Edits to a minibinder against probable N-acetyltransferase 14

The starting design was a 79-residue minibinder that paired its first strand with the N-terminal strand of probable N-acetyltransferase 14 and laid its first helix across the neighbouring helices. All structures and effects on binding are computed estimates, presumably reasonable but never measured.

Target sequence: MIIRLATFNDIPQILTLVSNVIPTMKAAGNFQWNDDYPNKEVFTKDIDLNQLWVAEIDRAVAGVAAITTDQDAEYAQAGLDITETAIVTHRLAVNINYQGRGVAAALLIQAEQEAIRRGINTLRIDTNIANQATQKLFPKLGYVLAGEISLDLRPGLRFLCYEKRINHN

Starting binder sequence: DDRVTFVLPSPPTQEMLRNRARLVVNYKLGDASPGNELKEFREEPGKVIAEYEKDGHRFRVTVTGDDQNRIHSRHVRID

Here is the predicted structure of the unmutated complex.
Amino acid sequence: MIIRLATFNDIPQILTLVSNVIPTMKAAGNFQWNDDYPNKEVFTKDIDLNQLWVAEIDRAVAGVAAITTDQDAEYAQAGLDITETAIVTHRLAVNINYQGRGVAAALLIQAEQEAIRRGINTLRIDTNIANQATQKLFPKLGYVLAGEISLDLRPGLRFLCYEKRINHN
Amino acid sequence: DDRVTFVLPSPPTQEMLRNRARLVVNYKLGDASPGNELKEFREEPGKVIAEYEKDGHRFRVTVTGDDQNRIHSRHVRID
């Protein structure tokens, strides 16, 4: 497995990955993703900002995540200080053909390496309350549940916000 | 034999290697229980090695940095 920054050549496989996970998300009651989001424009912007990461297995895109410092103001609903600089992971997804391979964990471990590299002490992520896999994964990686939030761009949906604090010693 | 290569935008630090090894062990080992424990954690410049026991087997995590801005993580059974 190779964890690397995405290039524009990765976009077709990323969009296919997303289109393939949406039915499974909807079947589990998670409606946060659709044909309008995340789309090519969103991933193009992530690549332009040098924040889109992919997991590659056998030359296939096995997973994707945006590792950013772009924090939603709604994280304050979970009691988090949104004025603190944090690494915030967005758009985490695993290719349905590569599940159970540690792909999501490897991408979140890369998010922690980005925090270490930048001297940032705090990592944050949110997930839909229907996503059982991420709720089991995040504690294994040392994330702590901070609280439940709503997002203005996702009306009617509920999310769990997680935080991990790290030391740079 | 499980291998992950991280391609970084800058040189890896010893802290990154150490943190990687800790995270991989914690992720693979899970919650502490009888016979499921860290046995060794050692480091030298550019390299971290951790060994743990799980379910009657012994495993090694080796994490190295190189001069091409990469972290190499290797997980193997050693018994």

Binder Arg3, Thr5 and Val7 made backbone hydrogen bonds along target Met1 and Ile3, and binder Pro9 rested against target Trp53 and Arg117. The binder helix reached from Glu15, beside target His168, to Tyr27, beside target Ala105 and Leu137. Each step edited the working design, the best design up to that point.

Step 1 combined p.Leu8Ser and p.Leu23Thr. Loop residue Leu8 had grazed target Gln110 and Gln113, while helical Leu23 lay against target Ile109 and Glu112. The predicted grip on the target tightened. Ser8 only brushed target Arg117, but Thr23 kept the packing and added a hydrogen bond to Glu112, and binder Glu15 gained one to target His168. Threonine's methyl and hydroxyl plausibly suited this partly nonpolar, partly charged patch, although neither edit was tested alone. Both were carried forward.

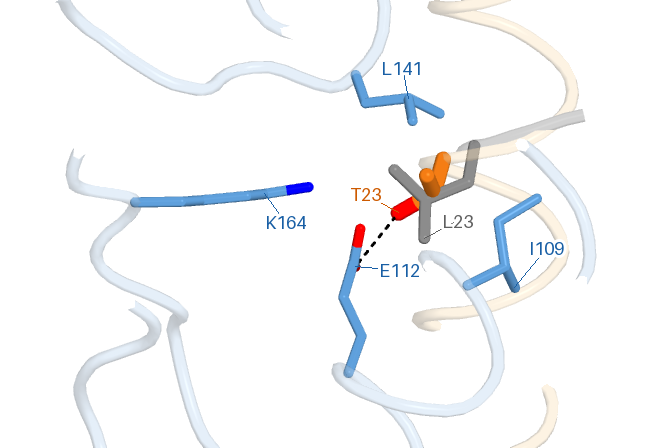
The p.Leu23Thr edit (old side chain gray, new orange) with target Ile109, Glu112, Leu141 and Lys164 (blue). Here and below, any dashes link polar atoms that lie close in one sampled model; a bond that most other predictions lack is treated as absent in the text.

Step 2 tried p.Ser8Glu and p.Arg20Tyr. Ser8 had lightly touched target Arg117; helical Arg20 had contacted target Ile109 and Gln113 and hydrogen-bonded to Gln110. In the prediction, this pair fell far short of the working design. The binder could not be placed reliably, so a poor fit of the rigid tyrosine ring remained conjecture.

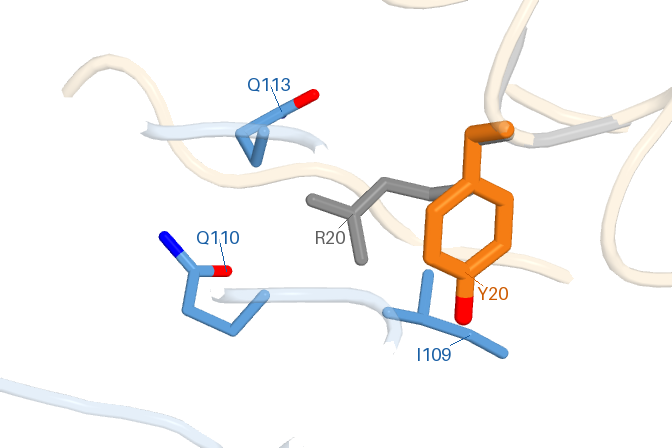
The p.Arg20Tyr edit, overlaid on the earlier pose, with target Ile109, Gln110 and Gln113.

Step 3 introduced p.Arg3Val and p.Tyr27Gln. Arg3 had paired with the backbone of target Met1, and Tyr27 had nestled among target Ala105, Leu137, Lys140 and Leu141. The edits were expected to weaken binding greatly. No dependable arrangement emerged; glutamine may have covered that largely nonpolar patch less well than a ring.

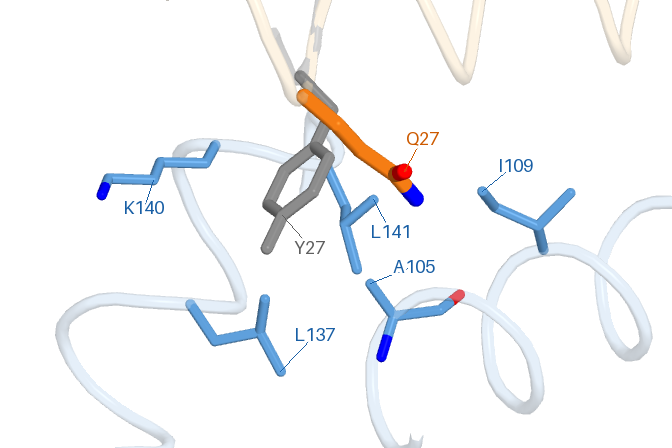
The p.Tyr27Gln edit on the earlier pose, with target Ala105, Leu137, Lys140 and Leu141.

Step 4 made p.Val4Leu and p.Phe6Ile in the pairing strand. Val4 had skimmed target Met1 and Ile3, while Phe6 pressed against target Ile3 and Ile109. The computed effect was a large reduction in binding. The geometry was uncertain, but isoleucine perhaps could not bridge the target's strand and helix as phenylalanine had.

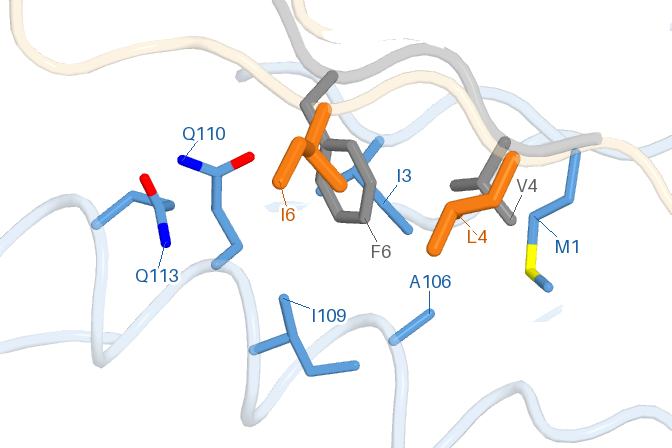
The p.Phe6Ile and p.Val4Leu edits with target Met1, Ile3 and Ile109.

Step 5 paired p.Pro9Phe with p.Met16Ser. Loop residue Pro9 had leaned on target Trp53 and Arg117, and helical Met16 on target Gln113, Ile116 and Arg117. The binder's modelled hold was far weaker. Its position was unresolved, leaving crowding by phenylalanine and loss of methionine's packing as possible causes.

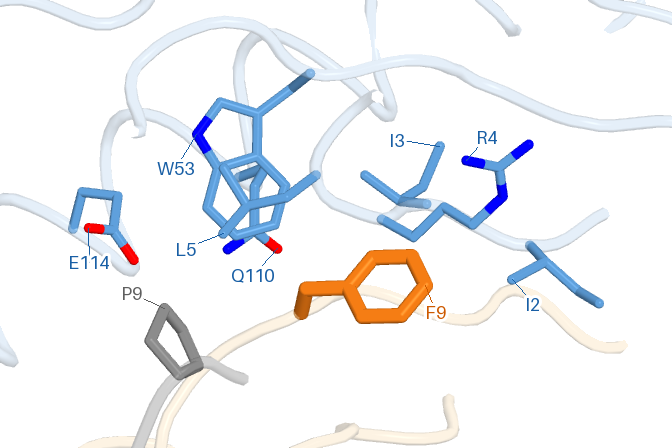
The p.Pro9Phe edit on the earlier pose, with target Leu5, Trp53 and Glu114.

Step 6 tested p.Phe6Arg and p.Glu15Tyr. Phe6 had touched target Ile3 and Ile109; Glu15 had met target Ile116 and hydrogen-bonded to His168 and Asn169. The predicted association seemed to deteriorate sharply. No contacts could be trusted, though placing a charge between isoleucines and removing the glutamate could each have been costly.

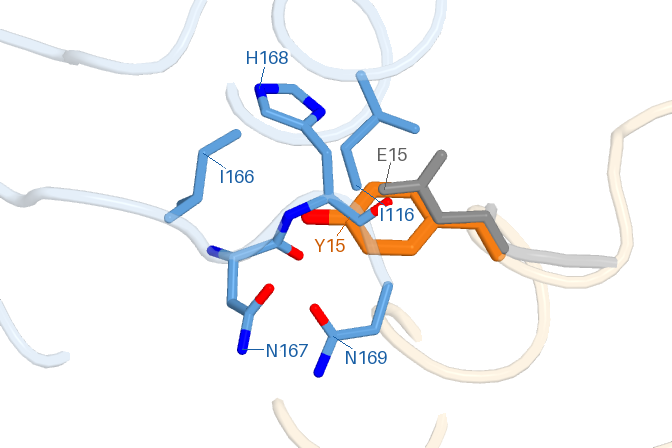
The p.Glu15Tyr edit on the earlier pose, with target Ile116, His168 and Asn169.

Step 7 combined p.Val7Trp and p.Met16Ser. Val7 had paired with target Ile3 and touched Arg4, while Met16 covered target Gln113, Ile116 and Arg117. The computed grip loosened greatly. Trp7 kept valine's contacts and reached target Leu5, Trp53 and Gln110, but Ser16 merely grazed Gln113. Binder Pro9 left Trp53, and binder Glu15 lost its Ile116 contact and a hydrogen bond to target His168. The new contacts apparently did not repay these losses.

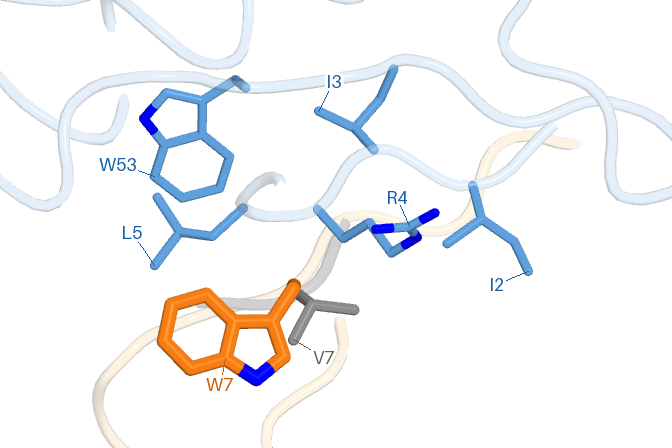
The p.Val7Trp edit with target Ile3, Arg4, Leu5 and Trp53.

Step 8 tried p.Arg3Lys and p.Pro9Ala. Arg3 had bonded to the backbone of target Met1, and Pro9 had sat against target Trp53 and Arg117. The pair was predicted to underperform the working design by a wide margin. Lys3 kept the backbone bond, whereas Ala9 retained only Arg117, and binder Phe6 lost target Ile109. Losing the ring-to-ring packing of proline and tryptophan was a likely cause.

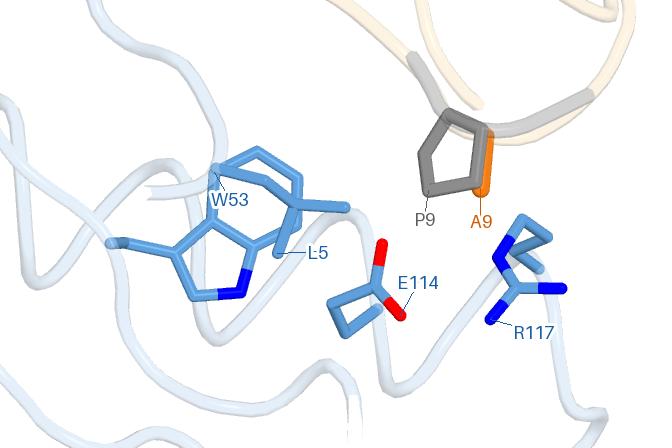
The p.Pro9Ala edit with target Trp53 and Arg117.

Step 9 introduced p.Arg20Glu and p.Phe59Tyr. Arg20 had engaged target Ile109, Gln110 and Gln113; Phe59, in the fourth strand, had no lasting contact with the target. The edits were expected to improve binding. Glu20 stayed against Ile109 and hydrogen-bonded to Gln113, while Tyr59 remained outside the interface. Binder Val4 now met target Met1, and binder Arg22 and Thr23 gained hydrogen bonds to the target's Asn169 backbone and Lys164, respectively. The shorter glutamate may have let the helix settle better, though a contribution from Tyr59 could not be excluded. Both edits joined the working design.

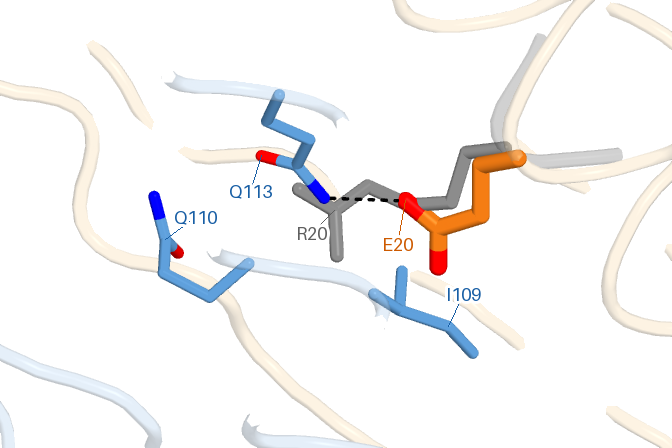
The p.Arg20Glu edit with target Ile109, Gln110 and Gln113.

Step 10 made p.Glu15Lys and p.Val24Ala in the helix. Glu15 had touched target Ile116 and hydrogen-bonded to His168, and Val24 had brushed target Ile109. The modelled effect was to reduce binding severely. No reliable complex resulted, but reversing the charge beside His168 might have disrupted that bond.

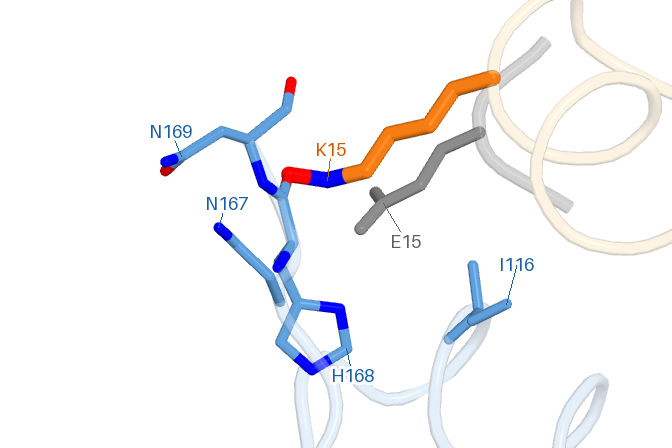
The p.Glu15Lys edit with target Ile116, His168 and Asn169.

Step 11 paired p.Asn19Tyr with p.Tyr27Ser. Helical Asn19 had hydrogen-bonded to target Glu112 and touched Ile116; Tyr27 had covered the patch around target Leu137 and shared a backbone bond with Lys140. The predicted hold was much weaker. Tyr19 kept asparagine's partners and added target Ile166, but Ser27 made no persistent contact, and binder Val4, Met16 and Glu20 lost packing. Releasing this end of the helix probably outweighed any gain.

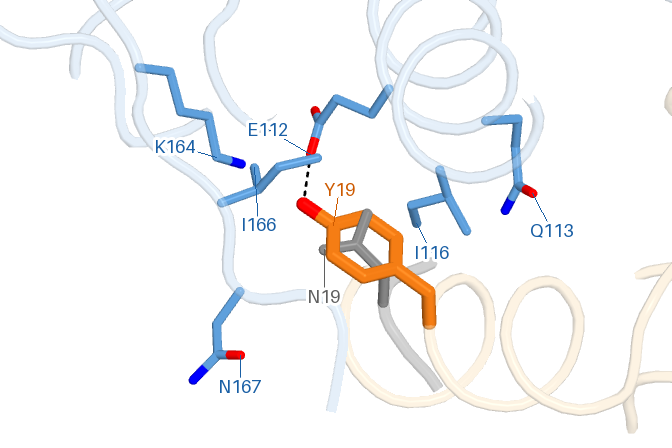
The p.Asn19Tyr edit with target Glu112, Ile116 and Ile166.

Step 12 tested p.Val7Ile and p.Glu15Asn. Val7 had lain along target Ile3 and Arg4, and Glu15 against target Ile116 and His168. The computed association appeared to worsen greatly. The placement was too uncertain to explain this, although the shorter, neutral asparagine may have served His168 poorly.

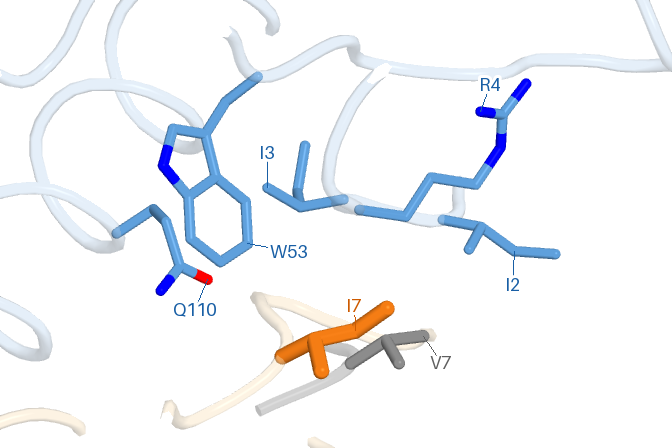
The p.Val7Ile edit on the earlier pose, with target Ile2, Ile3 and Arg4.

Step 13 combined p.Arg22Tyr and p.Tyr27Lys. Helical Arg22 had hydrogen-bonded to the backbone of target Asn169, and Tyr27 had rested on target Ala105, Leu137, Lys140 and Leu141. The modelled grip slackened drastically. No convincing pose was found; Lys27 would have brought like charge near target Lys140, and Tyr22 may have forfeited the Asn169 bond.

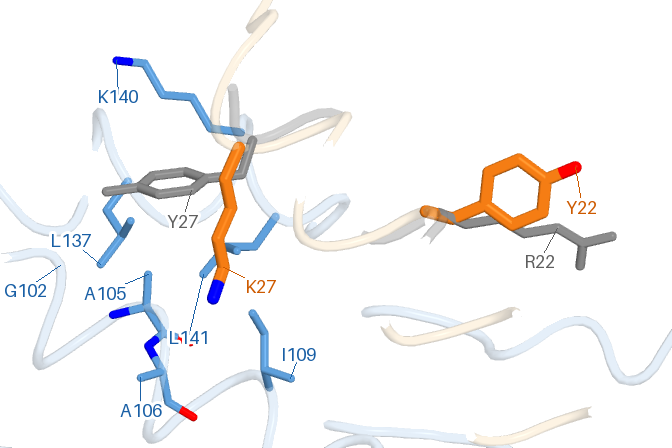
The p.Tyr27Lys and p.Arg22Tyr edits on the earlier pose, with target Ala105, Leu137 and Lys140.

Step 14 tried p.Met16Pro and p.Arg18Ile in the helix. Met16 had contacted target Gln113 and Ile116, while Arg18 just reached target Asn169. The pair trailed the working design badly in predicted binding. Its contacts were unresolved, but proline, lacking a backbone amide hydrogen, could have distorted the helix.

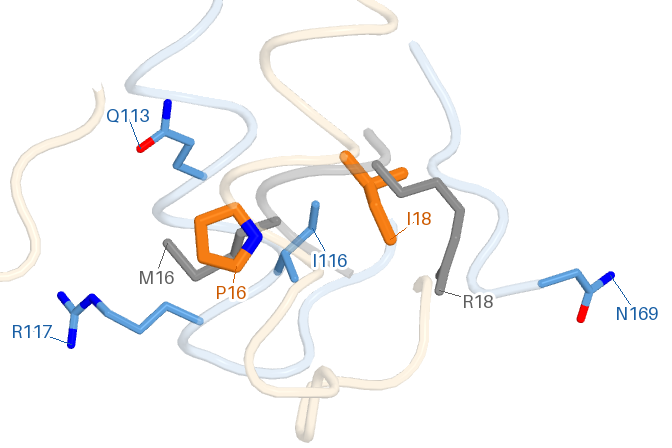
The p.Met16Pro and p.Arg18Ile edits on the earlier pose, with target Gln113, Ile116 and Asn169.

Step 15 introduced p.Arg3Ile and p.Thr23His. Arg3 had paired with target Met1; Thr23 had touched target Ile109 and hydrogen-bonded to Glu112 and Lys164. The edits were expected to weaken binding severely. The binder took no trustworthy position, possibly because histidine was too bulky for threonine's site.

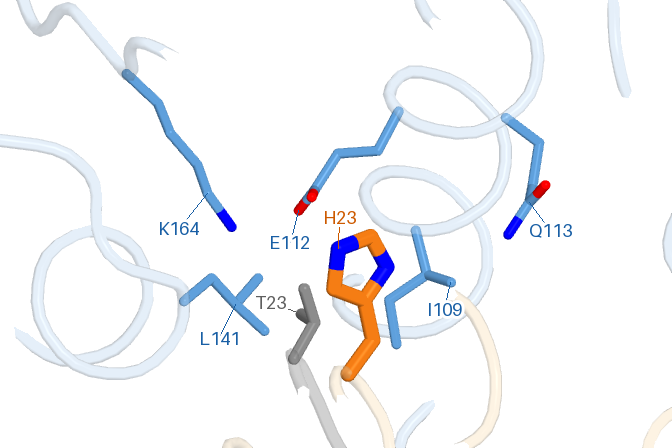
The p.Thr23His edit with target Ile109, Glu112 and Lys164.

Step 16 made p.Arg3Lys and p.Val7Leu. The old residues had paired with target Met1 and Ile3, with Val7 also touching target Arg4. The edits did essentially nothing to computed binding and were not kept. The backbone bonds persisted and Leu7 added target Ile2, while binder Phe6 lost target Ala106. Backbone pairing apparently tolerated these similar side chains, which also pointed to Ala9 as the liability in step 8.

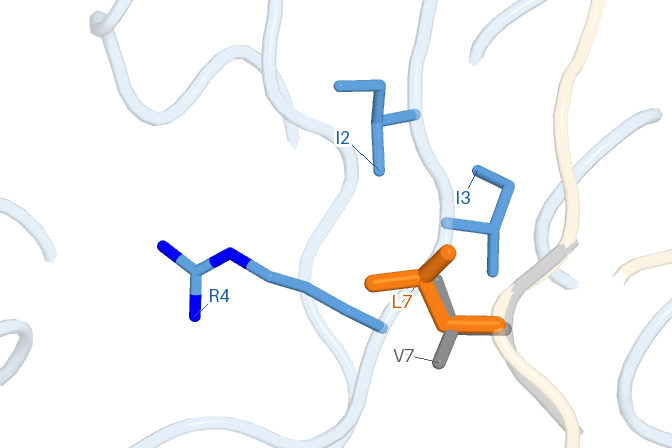
The p.Val7Leu edit with target Ile2, Ile3 and Arg4.

Step 17 paired p.Thr23Arg with p.Asn26Asp. Thr23 had bridged target Glu112 and Lys164 beside Ile109, and helical Asn26 had grazed target Lys140. The predicted hold was far weaker. Arg23 kept only Ile109, Asp26 made no stable contact, and the binder shifted, breaking the backbone pairing of its Val7 with target Ile3. A long cation near Lys164 may have pushed it out of place.

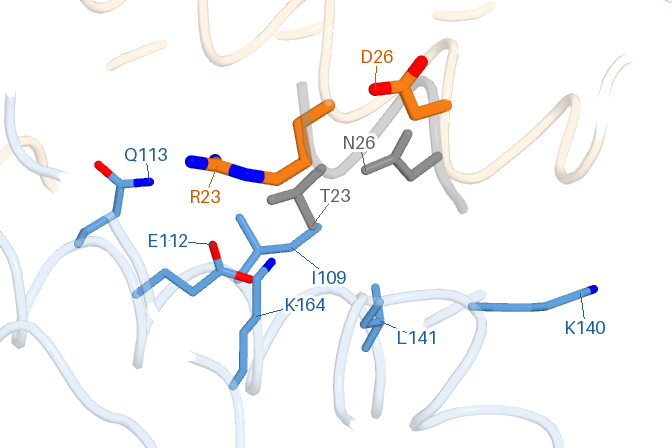
The p.Thr23Arg and p.Asn26Asp edits with target Ile109, Glu112, Lys140 and Lys164.

Step 18 tested p.Arg3Tyr and p.Thr23Gln. Arg3 had bonded to target Met1, and Thr23 to target Glu112 and Lys164. The modelled association seemed to deteriorate. Tyr3 kept the backbone bond, and Gln23 kept its packing and the Lys164 bond but not the one to Glu112. Binder Glu15 and Arg22 also lost hydrogen bonds, and Glu20 left target Ile109, suggesting that the longer glutamine nudged the helix.

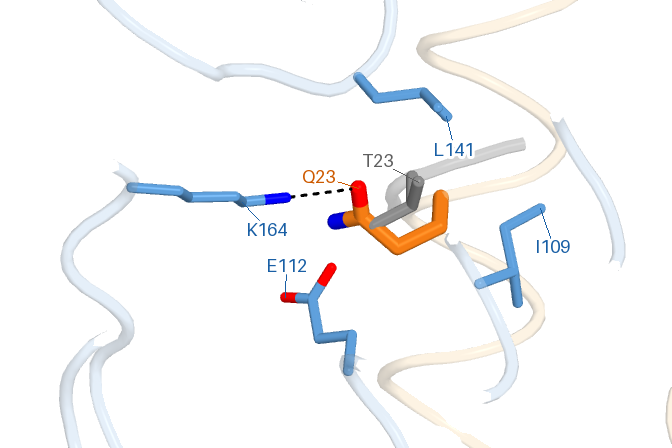
The p.Thr23Gln edit with target Ile109, Glu112 and Lys164.

The best design overall was that of step 9, carrying p.Leu8Ser, p.Arg20Glu, p.Leu23Thr and p.Phe59Tyr. It had a confidently modelled interface and was predicted to bind far better than the start.

Final binder sequence: DDRVTFVSPSPPTQEMLRNEARTVVNYKLGDASPGNELKEFREEPGKVIAEYEKDGHRYRVTVTGDDQNRIHSRHVRID

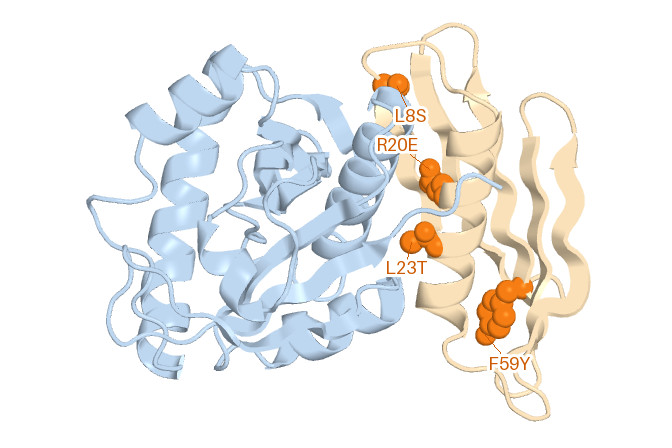
The whole final complex, with the target pale blue, the binder pale orange and side chains that differ from the start as orange spheres.

For this target, the predictions favored a binder strand paired with target Met1 and Ile3, carrying phenylalanine at position 6 and valine or leucine at 7, followed by Pro9 against target Trp53. Along the binder helix, they favored Glu15 beside target His168, Met16 and Asn19 over Ile116, Glu20 toward Gln113, a small hydroxyl-bearing Thr23 between Glu112 and Lys164, and aromatic Tyr27 on the patch around Leu137. They disfavored variants that replaced Phe6, Pro9, Glu15, Met16 or Tyr27, or put histidine, arginine or glutamine at 23, even when new contacts appeared elsewhere. Because the edits came in pairs, each single-position preference remains an inference.